Nanobody variants against a DUF4333 domain-containing protein

The target is a DUF4333 domain-containing protein from a Thermoleophilaceae bacterium.

Target sequence: MTDHKKLRASGMAAALALALGLAACGGEKTDVSKPVEELNTSLKATGVTLDCPKEVDGGAGTDFECTFKGPGGDQKTTLTIKKQGDDLTVDGKDQKQFQTALEKSLGE

Starting nanobody, numbered sequentially along the chain: DVQLVESGGGLVQPGGSLRLSCAASGRSISKYLMGWFRQAPGKEREFVVAILLDEIINDAVSLEGRFTISRDNAKNTVYLQINSLRPEDTAVYYCASVLFYLRGRPVTADSMDYWGQGTLVTVSS

Folding the sequences together gives this model.
């Protein structure tokens, strides 16, 4: 329950994720920036980039939303965190949805 | 969607050659990985060779130098030149494609999103 982020209430109108004074045992956070960068290396030839959060609340098996950014416009897609031994990877949750979103973001 | 149609299969003598074509429609294939697979009777579909941009991705079969893939982006078509044909090359040959390919991973049938209907190559024994 307690969010360990040092989030000060500033004057900005932010989406509110209130932290109350208890630590949450299920509060695992995963830094997905490296596996996302690897996907973006593989996407480089397409001219599309995948924009994802840097941290995800959850571990292996957790889904999170990303956005393809390309000349055909933004397209949402869902990725899943996977663990293979000590390595974390991310994959499209649904291969067809991932491919379709990527194709739409490309445009024609 | 991408539609793929193979052609150029037929009956050929051992030591002969064939050129297979894969005509694509629906979208330009220029940014797709385009690959050839084959399936002999009673066997699983196996990867032969692929092309992504200017890179050719080979398997042990294609590394023998008998299989040459090429792409003509203006015609939206991929070709497979098969030389020195052998009876064990008898199979249905499939064209396949995928837009997202994670470099360094094996090319497998499960990683492809679009498939043609196949063209039969028969090498007489």
């Amino acid at each position: 329950m307690t969010d360990h982020k040092k989030l000060r209430a500033s004057g900005m109108a932010a989406a509110l994720a209130l932290a109350l004074g208890l630590a949450a045992c299920g509060g695992e956070k995963t830094d997905v920036s490296k596996p996302v960068e690897e996907l973006n290396t593989s996407l480089k030839a397409t001219g599309v980039t995948l924009d994802c959060p840097k941290e995800v609340d959850g571990g292996a098996g957790t889904d999170f939303e990303c956005t393809f950014k390309g000349p055909g416009g933004d397209q949402k897609t869902t990725l899943t965190i996977k663990k293979q031994g000590d390595d974390l990877t991310v994959d499209g949750k649904d291969q067809k949805q991932f491919q379709t979103a990527l194709e739409k973001s490309l445009g024609e | 969607d991408v539609q793929l149609v193979e052609s150029g299969g037929g009956l050929v003598q051992p030591g002969g050659s064939l050129r297979l074509s894969c005509a694509a429609s629906g979208r330009s294939i220029s940014k797709y990985l385009m690959g050839w697979f084959r399936q002999a009777p009673g066997k699983e579909r196996e990867f032969v060779v692929a092309i992504l941009l200017d890179e050719i991705i080979n398997d042990a079969v294609s590394l023998e130098g008998r299989f040459t893939i090429s792409r003509d982006n203006a015609k939206n078509t991929v070709y497979l030149q098969i030389n020195s044909l052998r009876p064990e090359d008898t199979a249905v040959y499939y064209c396949a494609s995928v837009l997202f390919y994670l470099r360094g991973r094996p090319v497998t049938a499960d990683s492809m999103d679009y498939w043609g209907q196949g063209t039969l190559v028969t090498v007489s024994s």

All structures and substitution effects described here come from computation, and none has been measured experimentally.

Variant 1. Changing binder Leu99 to Arg, in CDR3, is expected to hurt. Leucine rests against target Leu102, Glu103 and Leu106, and its backbone hydrogen-bonds to target Gln99. No reliable complex emerges with arginine in this background, so the cause is unclear. The starting design remains the parent sequence.

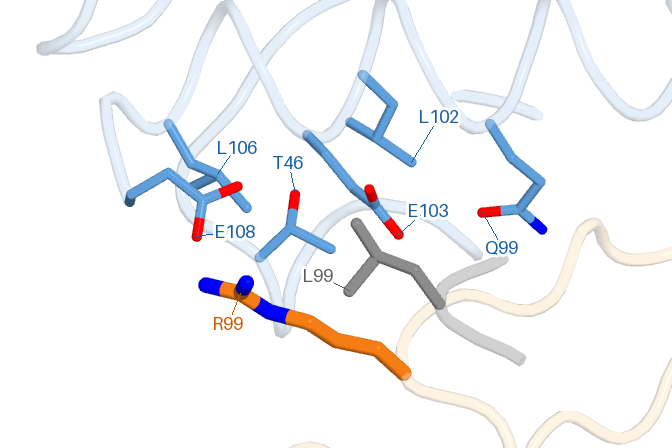
Binder Leu99 to Arg, with the old side chain in gray, the new one in orange, and target residues including Leu102, Glu103 and Leu106 in blue. In every panel, a dashed line is a polar contact in that particular model; the discussion ignores those that don't recur across predictions.

Variant 2. Binder Arg27 to Lys in CDR1, with Tyr101 to Ser in CDR3, is predicted to be damaging. Arg27 forms a salt bridge with target Glu108 and a hydrogen bond to the target's Gly107 backbone, while Tyr101 only grazes target Ser42. Lysine may not reproduce arginine's reach, but the variant's placement is uncertain and neither substitution is isolated.

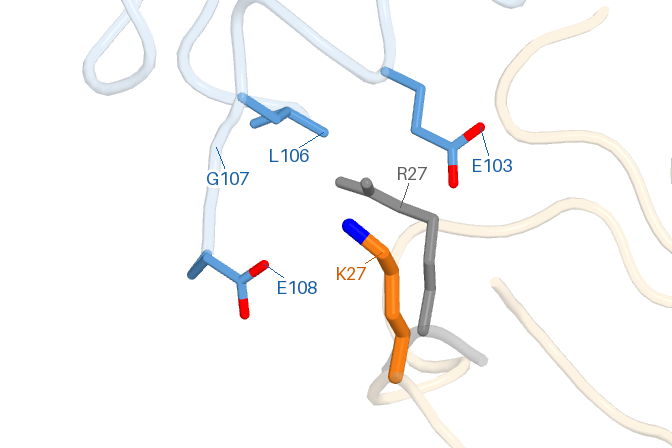
Binder Arg27 to Lys beside target Glu103, Leu106, Gly107 and Glu108.

Variant 3. The binder's CDR3 substitution Tyr114 to Asp is expected to hurt. Tyrosine lies against target Glu103 and hydrogen-bonds to it. The variant has no dependable pose, but a short acid would plausibly lose both interactions and could repel the glutamate.

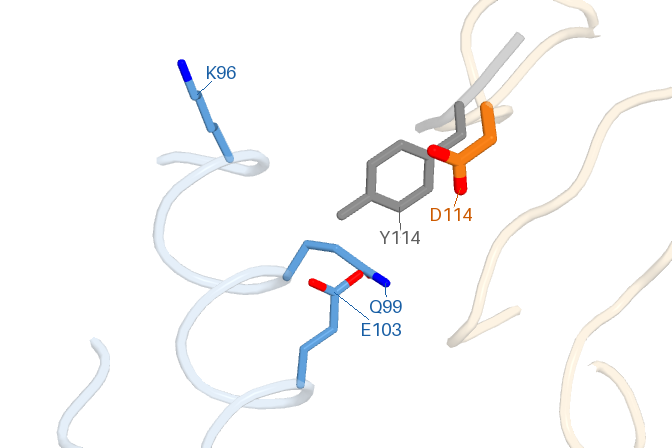
Binder Tyr114 to Asp with target Lys96, Gln99 and Glu103.

Variant 4. Also in CDR3, binder Phe100 to Asp is predicted to be damaging. The ring sits among target Leu39, Ser42, Leu43 and Phe98, a largely hydrophobic patch formed by helices. The variant cannot be placed with confidence, probably because a carboxylate is costly to bury there.

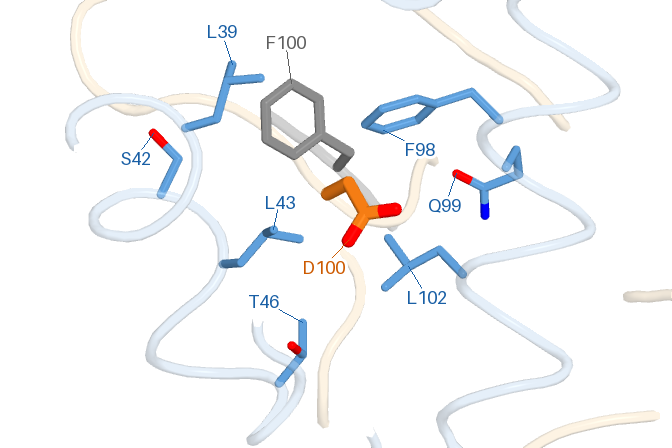
Binder Phe100 to Asp, overlaid on the earlier design's pose, with target Leu39, Ser42, Leu43 and Phe98.

Variant 5. Binder Tyr114 to Lys is expected to hurt. Lysine could in principle pair with target Glu103, tyrosine's partner, yet no convincing complex results. Opposite charge alone seems unable to replace the ring and its hydroxyl.

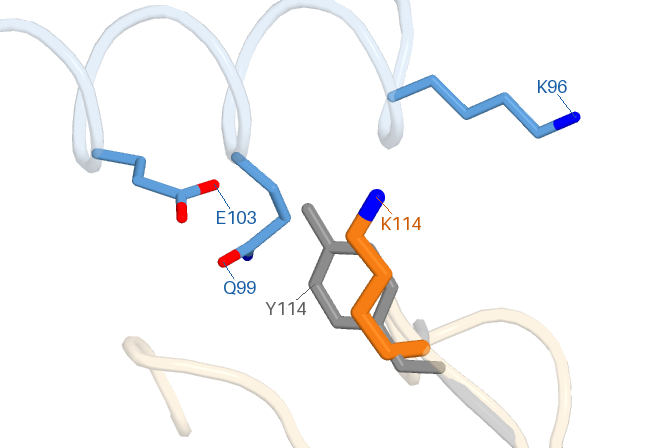
Binder Tyr114 to Lys with target Lys96, Gln99 and Glu103.

Variant 6. For binder Tyr114 to Gln, the predicted effect is damaging. Glutamine can donate a hydrogen bond but lacks the aromatic surface that tyrosine lays against target Glu103. That surface may matter, although the variant's own contacts remain unresolved.

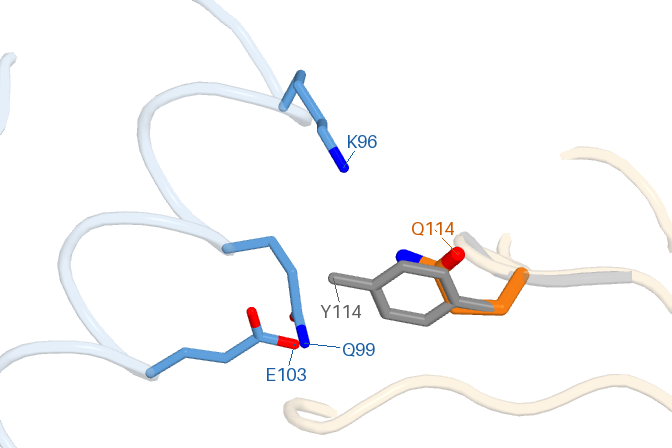
Binder Tyr114 to Gln, overlaid on the earlier design's pose, with target Lys96, Gln99 and Glu103.

Variant 7. Changing binder Asp113 to Met, in CDR3, is expected to help greatly. Both side chains lie against target Gln99, so the contacts alone do not explain the gain. Methionine may offer better nonpolar packing while removing a negative charge from the vicinity of target Glu103. This variant becomes the parent sequence.

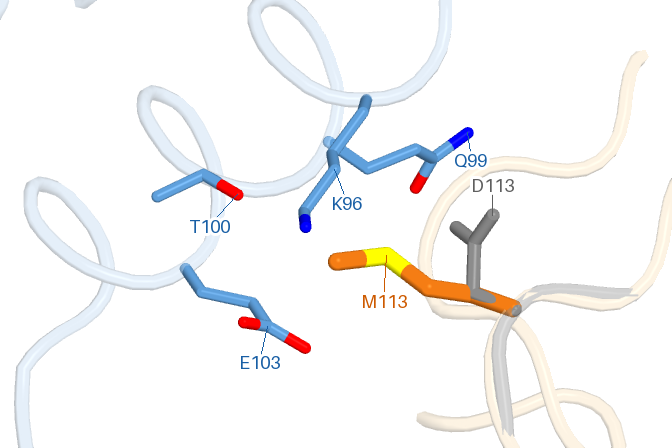
Binder Asp113 to Met, with the old binder overlaid on the new pose, beside target Lys96, Gln99, Thr100 and Glu103.

Variant 8. Together, binder Phe100 to Pro and Arg105 to Met, both in CDR3, are predicted to be severely damaging. Proline keeps contact with target Leu43, Phe98 and Leu102 but loses Leu39, Ser42 and the backbone hydrogen bond to Gln99. Binder Met113 gains target Gln95, while binder Val98 and Leu99 lose their packing against target Gln99 and Glu103, respectively. Neither residue at binder position 105 makes a lasting contact, so proline's small ring and missing amide hydrogen are the likelier, though unproven, cause.

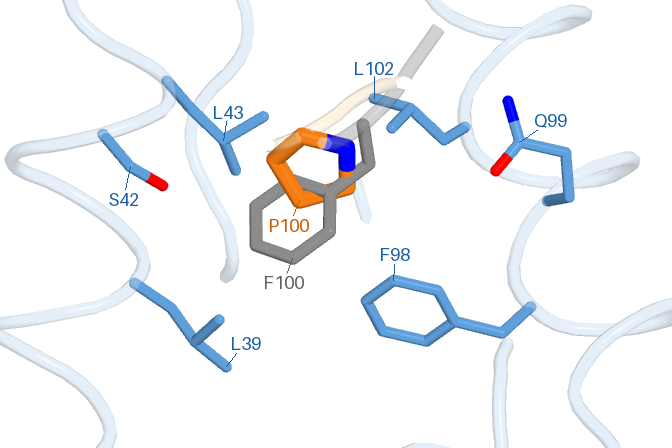
Binder Phe100 to Pro among target Leu39, Ser42, Leu43, Phe98, Gln99 and Leu102.

Variant 9. Binder Leu99 to Arg, now alongside Met113, is predicted to be advantageous. Arginine preserves the packing against target Leu102, Glu103 and Leu106 and adds a salt bridge to Glu108. Binder Arg27 also gains a salt bridge to target Glu103, although binder Lys31 lets go of target Thr46 and Leu106. A long aliphatic stem with a positive tip appears to suit leucines bordered by acids. The contrast with variant 1 suggests that this benefit depends on Met113. Arg99 joins the parent sequence.

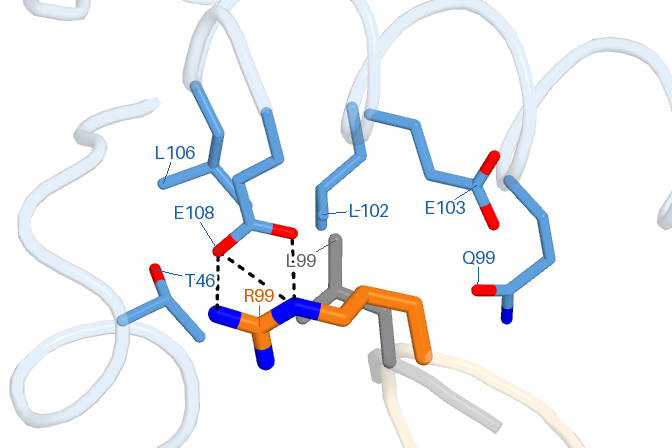
Binder Leu99 to Arg with target Leu102, Glu103, Leu106 and Glu108.

Variant 10. Pairing binder Val98 to Gly with Arg99 to Tyr in CDR3 is expected to hurt badly. Glycine removes the side chain that meets target Gln99 and may loosen the loop, while tyrosine cannot form the salt bridge to target Glu108. No trustworthy pose is found, and the two effects cannot be separated.

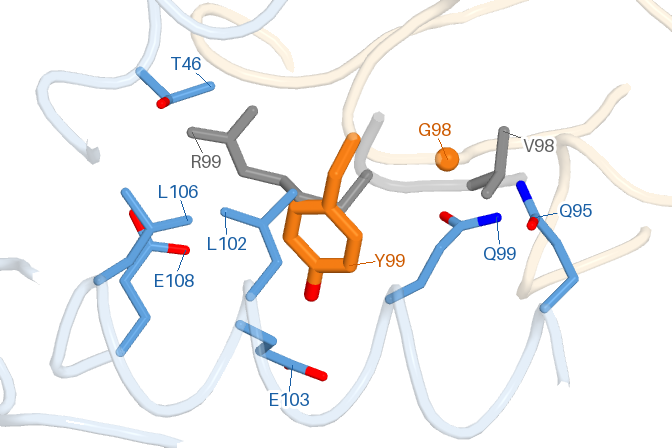
Binder Val98 to Gly and Arg99 to Tyr with target Gln99, Leu102, Glu103, Leu106 and Glu108.

Variant 11. Binder Arg99 to His is predicted to be highly damaging. Histidine is shorter and mostly neutral, so it probably cannot both cover target Leu102 and Leu106 and pair with Glu108. Its modelled position is too uncertain to confirm this.

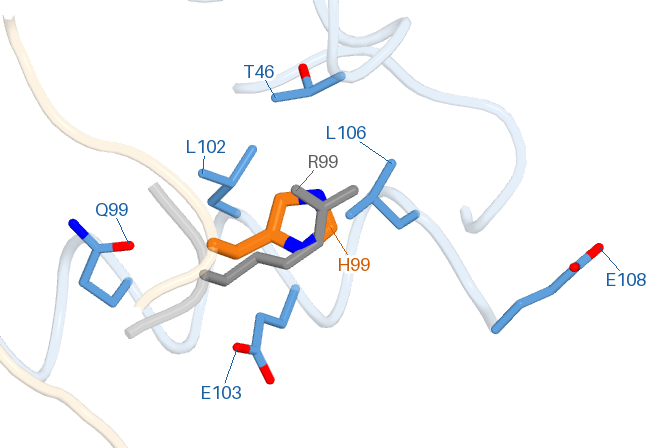
Binder Arg99 to His with target Leu102, Glu103, Leu106 and Glu108.

Variant 12. The change of binder Asp110 to Glu, in CDR3, is expected to hurt. Both acids merely brush target Gln95, and the contacts offer no explanation.

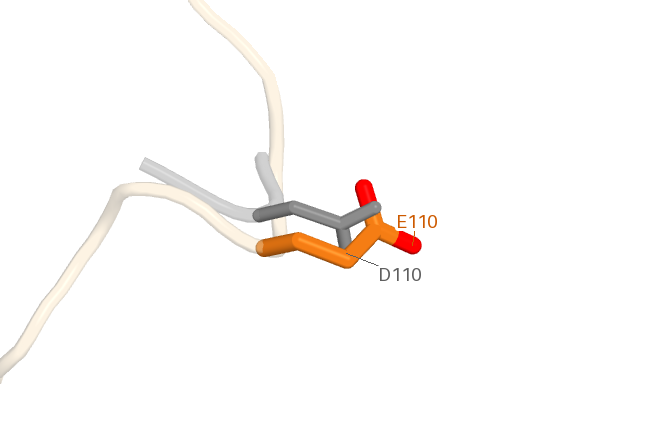
Binder Asp110 to Glu, with no target residue close enough to be drawn.

Variant 13. Binder Arg99 to Leu with Leu102 to Pro, both in CDR3, is predicted to be damaging. Leu99 keeps arginine's packing partners and makes a backbone hydrogen bond to target Gln99, but the salt bridge to target Glu108 disappears. Binder Arg27 trades its salt bridge with target Glu103 for a hydrogen bond to that residue's backbone, and binder Lys31 returns to target Thr46. This largely reverses variant 9 and suggests that the salt bridges matter. Proline may also contribute, as it skims only target Ser42 where leucine also skims Leu39.

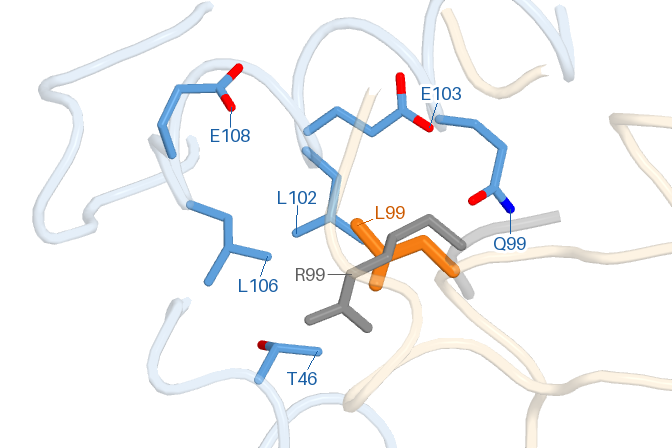
Binder Arg99 to Leu with target Gln99, Leu102, Glu103, Leu106 and Glu108.

Variant 14. Changing binder Tyr114 to Ile is expected to hurt greatly. Isoleucine loses the hydrogen bond and packing with target Glu103 and finds no stable partner. Binder Phe100 and Met113 also lose target Leu39 and Thr100, respectively. New contacts from binder Leu102 to target Leu39, and from binder Arg105 to target Val90 and Asp91, do not compensate. Taken with the acid, base and amide tried here, this suggests that tyrosine's combination of ring and hydroxyl is hard to replace.

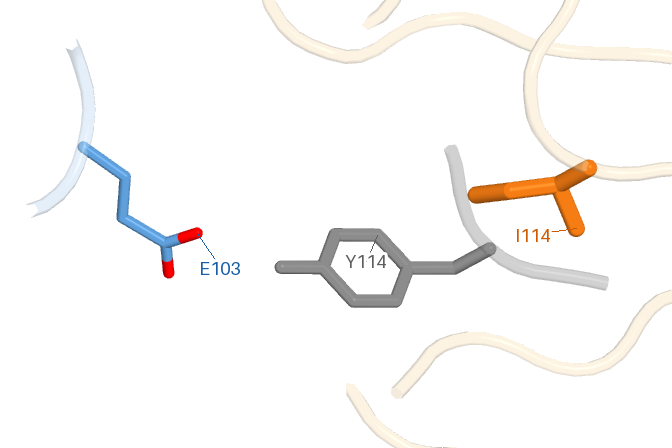
Binder Tyr114 to Ile beside target Glu103.

Variant 15. In the binder's CDR3, Arg99 to Tyr plus Ser111 to Ala is predicted to be severely damaging. Tyrosine retains target Leu102, Glu103 and Leu106 and adds Thr46, but the salt bridge to target Glu108 is lost, as is that from binder Arg27 to target Glu103. Alanine keeps serine's backbone hydrogen bond to target Gln95. Lost charge pairing is therefore the more plausible cause, though it is not isolated.

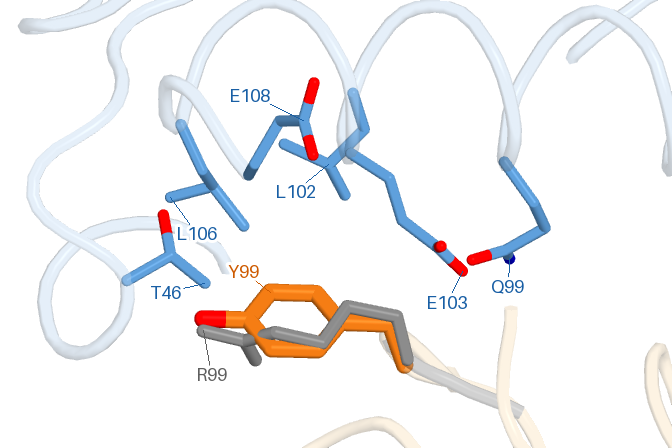
Binder Arg99 to Tyr with target Thr46, Leu102, Glu103, Leu106 and Glu108.

Variant 16. Combining binder Tyr32 to Ser in CDR1 with Met113 to Ile is expected to hurt badly. Serine gives up a marginal contact with target Glu103. Methionine lies along target Lys96, Gln99 and Thr100, whereas isoleucine exchanges Lys96 for Glu103, and the nanobody shifts. Binder Arg99 gains hydrogen bonds to target Glu103 and Gly107, but binder Arg27 loses its salt bridge to Glu103 and binder Phe100 leaves target Leu39 and Phe98. The branched isoleucine may drive this movement, although either substitution could be responsible.

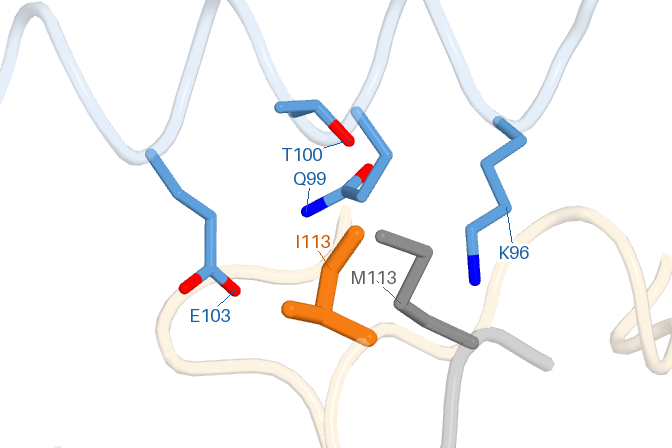
Binder Met113 to Ile with target Lys96, Gln99, Thr100 and Glu103.

Variant 17. Binder Phe100 to Asp with Asp110 to Ser is predicted to be highly damaging. Asp100 abandons the hydrophobic patch and the backbone hydrogen bond to target Gln99, and only grazes target Ala45 and Thr46. Binder Ser111 also loses its backbone hydrogen bond to target Gln95. Binder position 110 touches Gln95 lightly either way, so loss of the ring is the likely main cause, in line with variant 4.

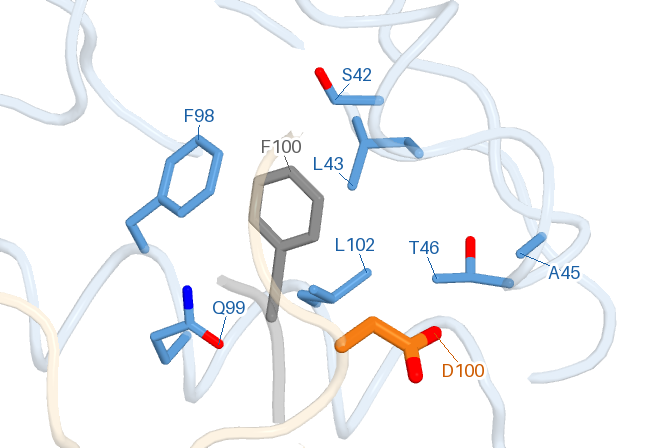
Binder Phe100 to Asp with target Ser42, Leu43, Ala45, Thr46 and Phe98.

Variant 18. Together, binder Leu102 to Glu and Ser111 to Met are expected to help. Leucine only brushes target Leu39 and Ser42, whereas glutamate settles against Ser42, despite coming near the like charge of target Asp91. Methionine keeps the backbone hydrogen bond to target Gln95, and binder Met113 loses target Thr100. Closer contact with Ser42 may contribute, but neither substitution can be credited alone. Both are carried forward.

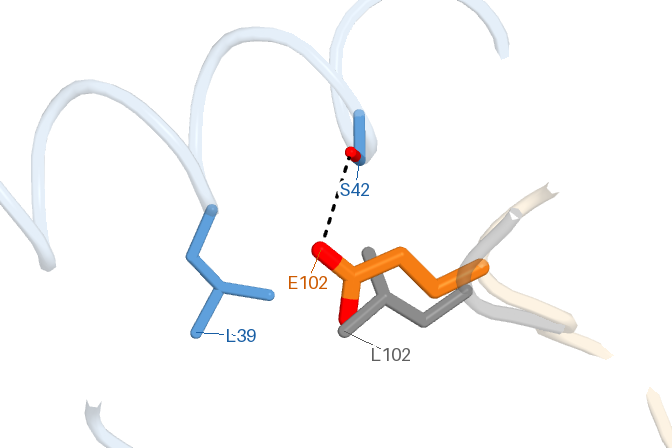
Binder Leu102 to Glu beside target Leu39 and Ser42.

Variant 18 is the best design overall and is predicted to be far better than the start. It carries Leu99 to Arg, Leu102 to Glu, Ser111 to Met and Asp113 to Met, all in CDR3.

Final sequence: DVQLVESGGGLVQPGGSLRLSCAASGRSISKYLMGWFRQAPGKEREFVVAILLDEIINDAVSLEGRFTISRDNAKNTVYLQINSLRPEDTAVYYCASVRFYERGRPVTADMMMYWGQGTLVTVSS

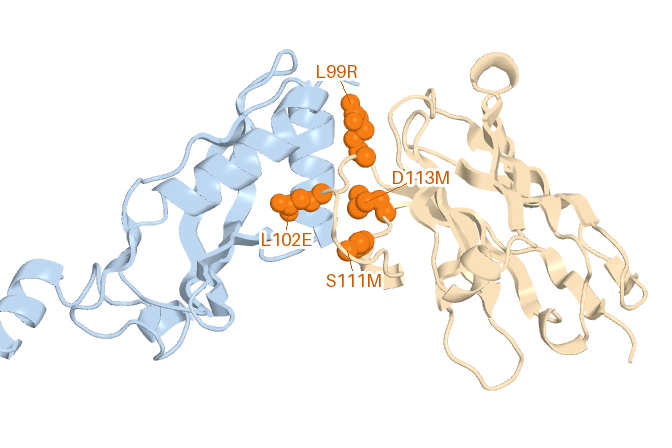
The whole final complex, with the target in pale blue, the binder in pale orange, and side chains that differ from the start as orange spheres.

The predictions favor a binder that covers the target's hydrophobic helical patch and pairs with the acids around it. Binder Phe100 supplies an aromatic ring for target Leu39, Leu43, Phe98 and Leu102, and binder Tyr114 supplies a ring and hydroxyl for target Glu103. Flexible, uncharged methionine at binder position 113, against target Lys96 and Gln99, gives the largest predicted gain. With it in place, arginine is preferred at binder position 99, where it reaches target Glu108.

In the final model, binder Arg27 and Arg105 form salt bridges with target Glu103 and Asp91, respectively, and binder Val98 rests on target Gln99. Binder Glu102 and Met111 are favored as a pair.

The predictions disfavor aspartate at binder position 100, every tested replacement of Tyr114, histidine at 99 and glutamate at 110. Glycine at 98, tyrosine at 99, proline at 100 or 102 and isoleucine at 113 also look unfavorable in the binder, although each appears only alongside a second substitution.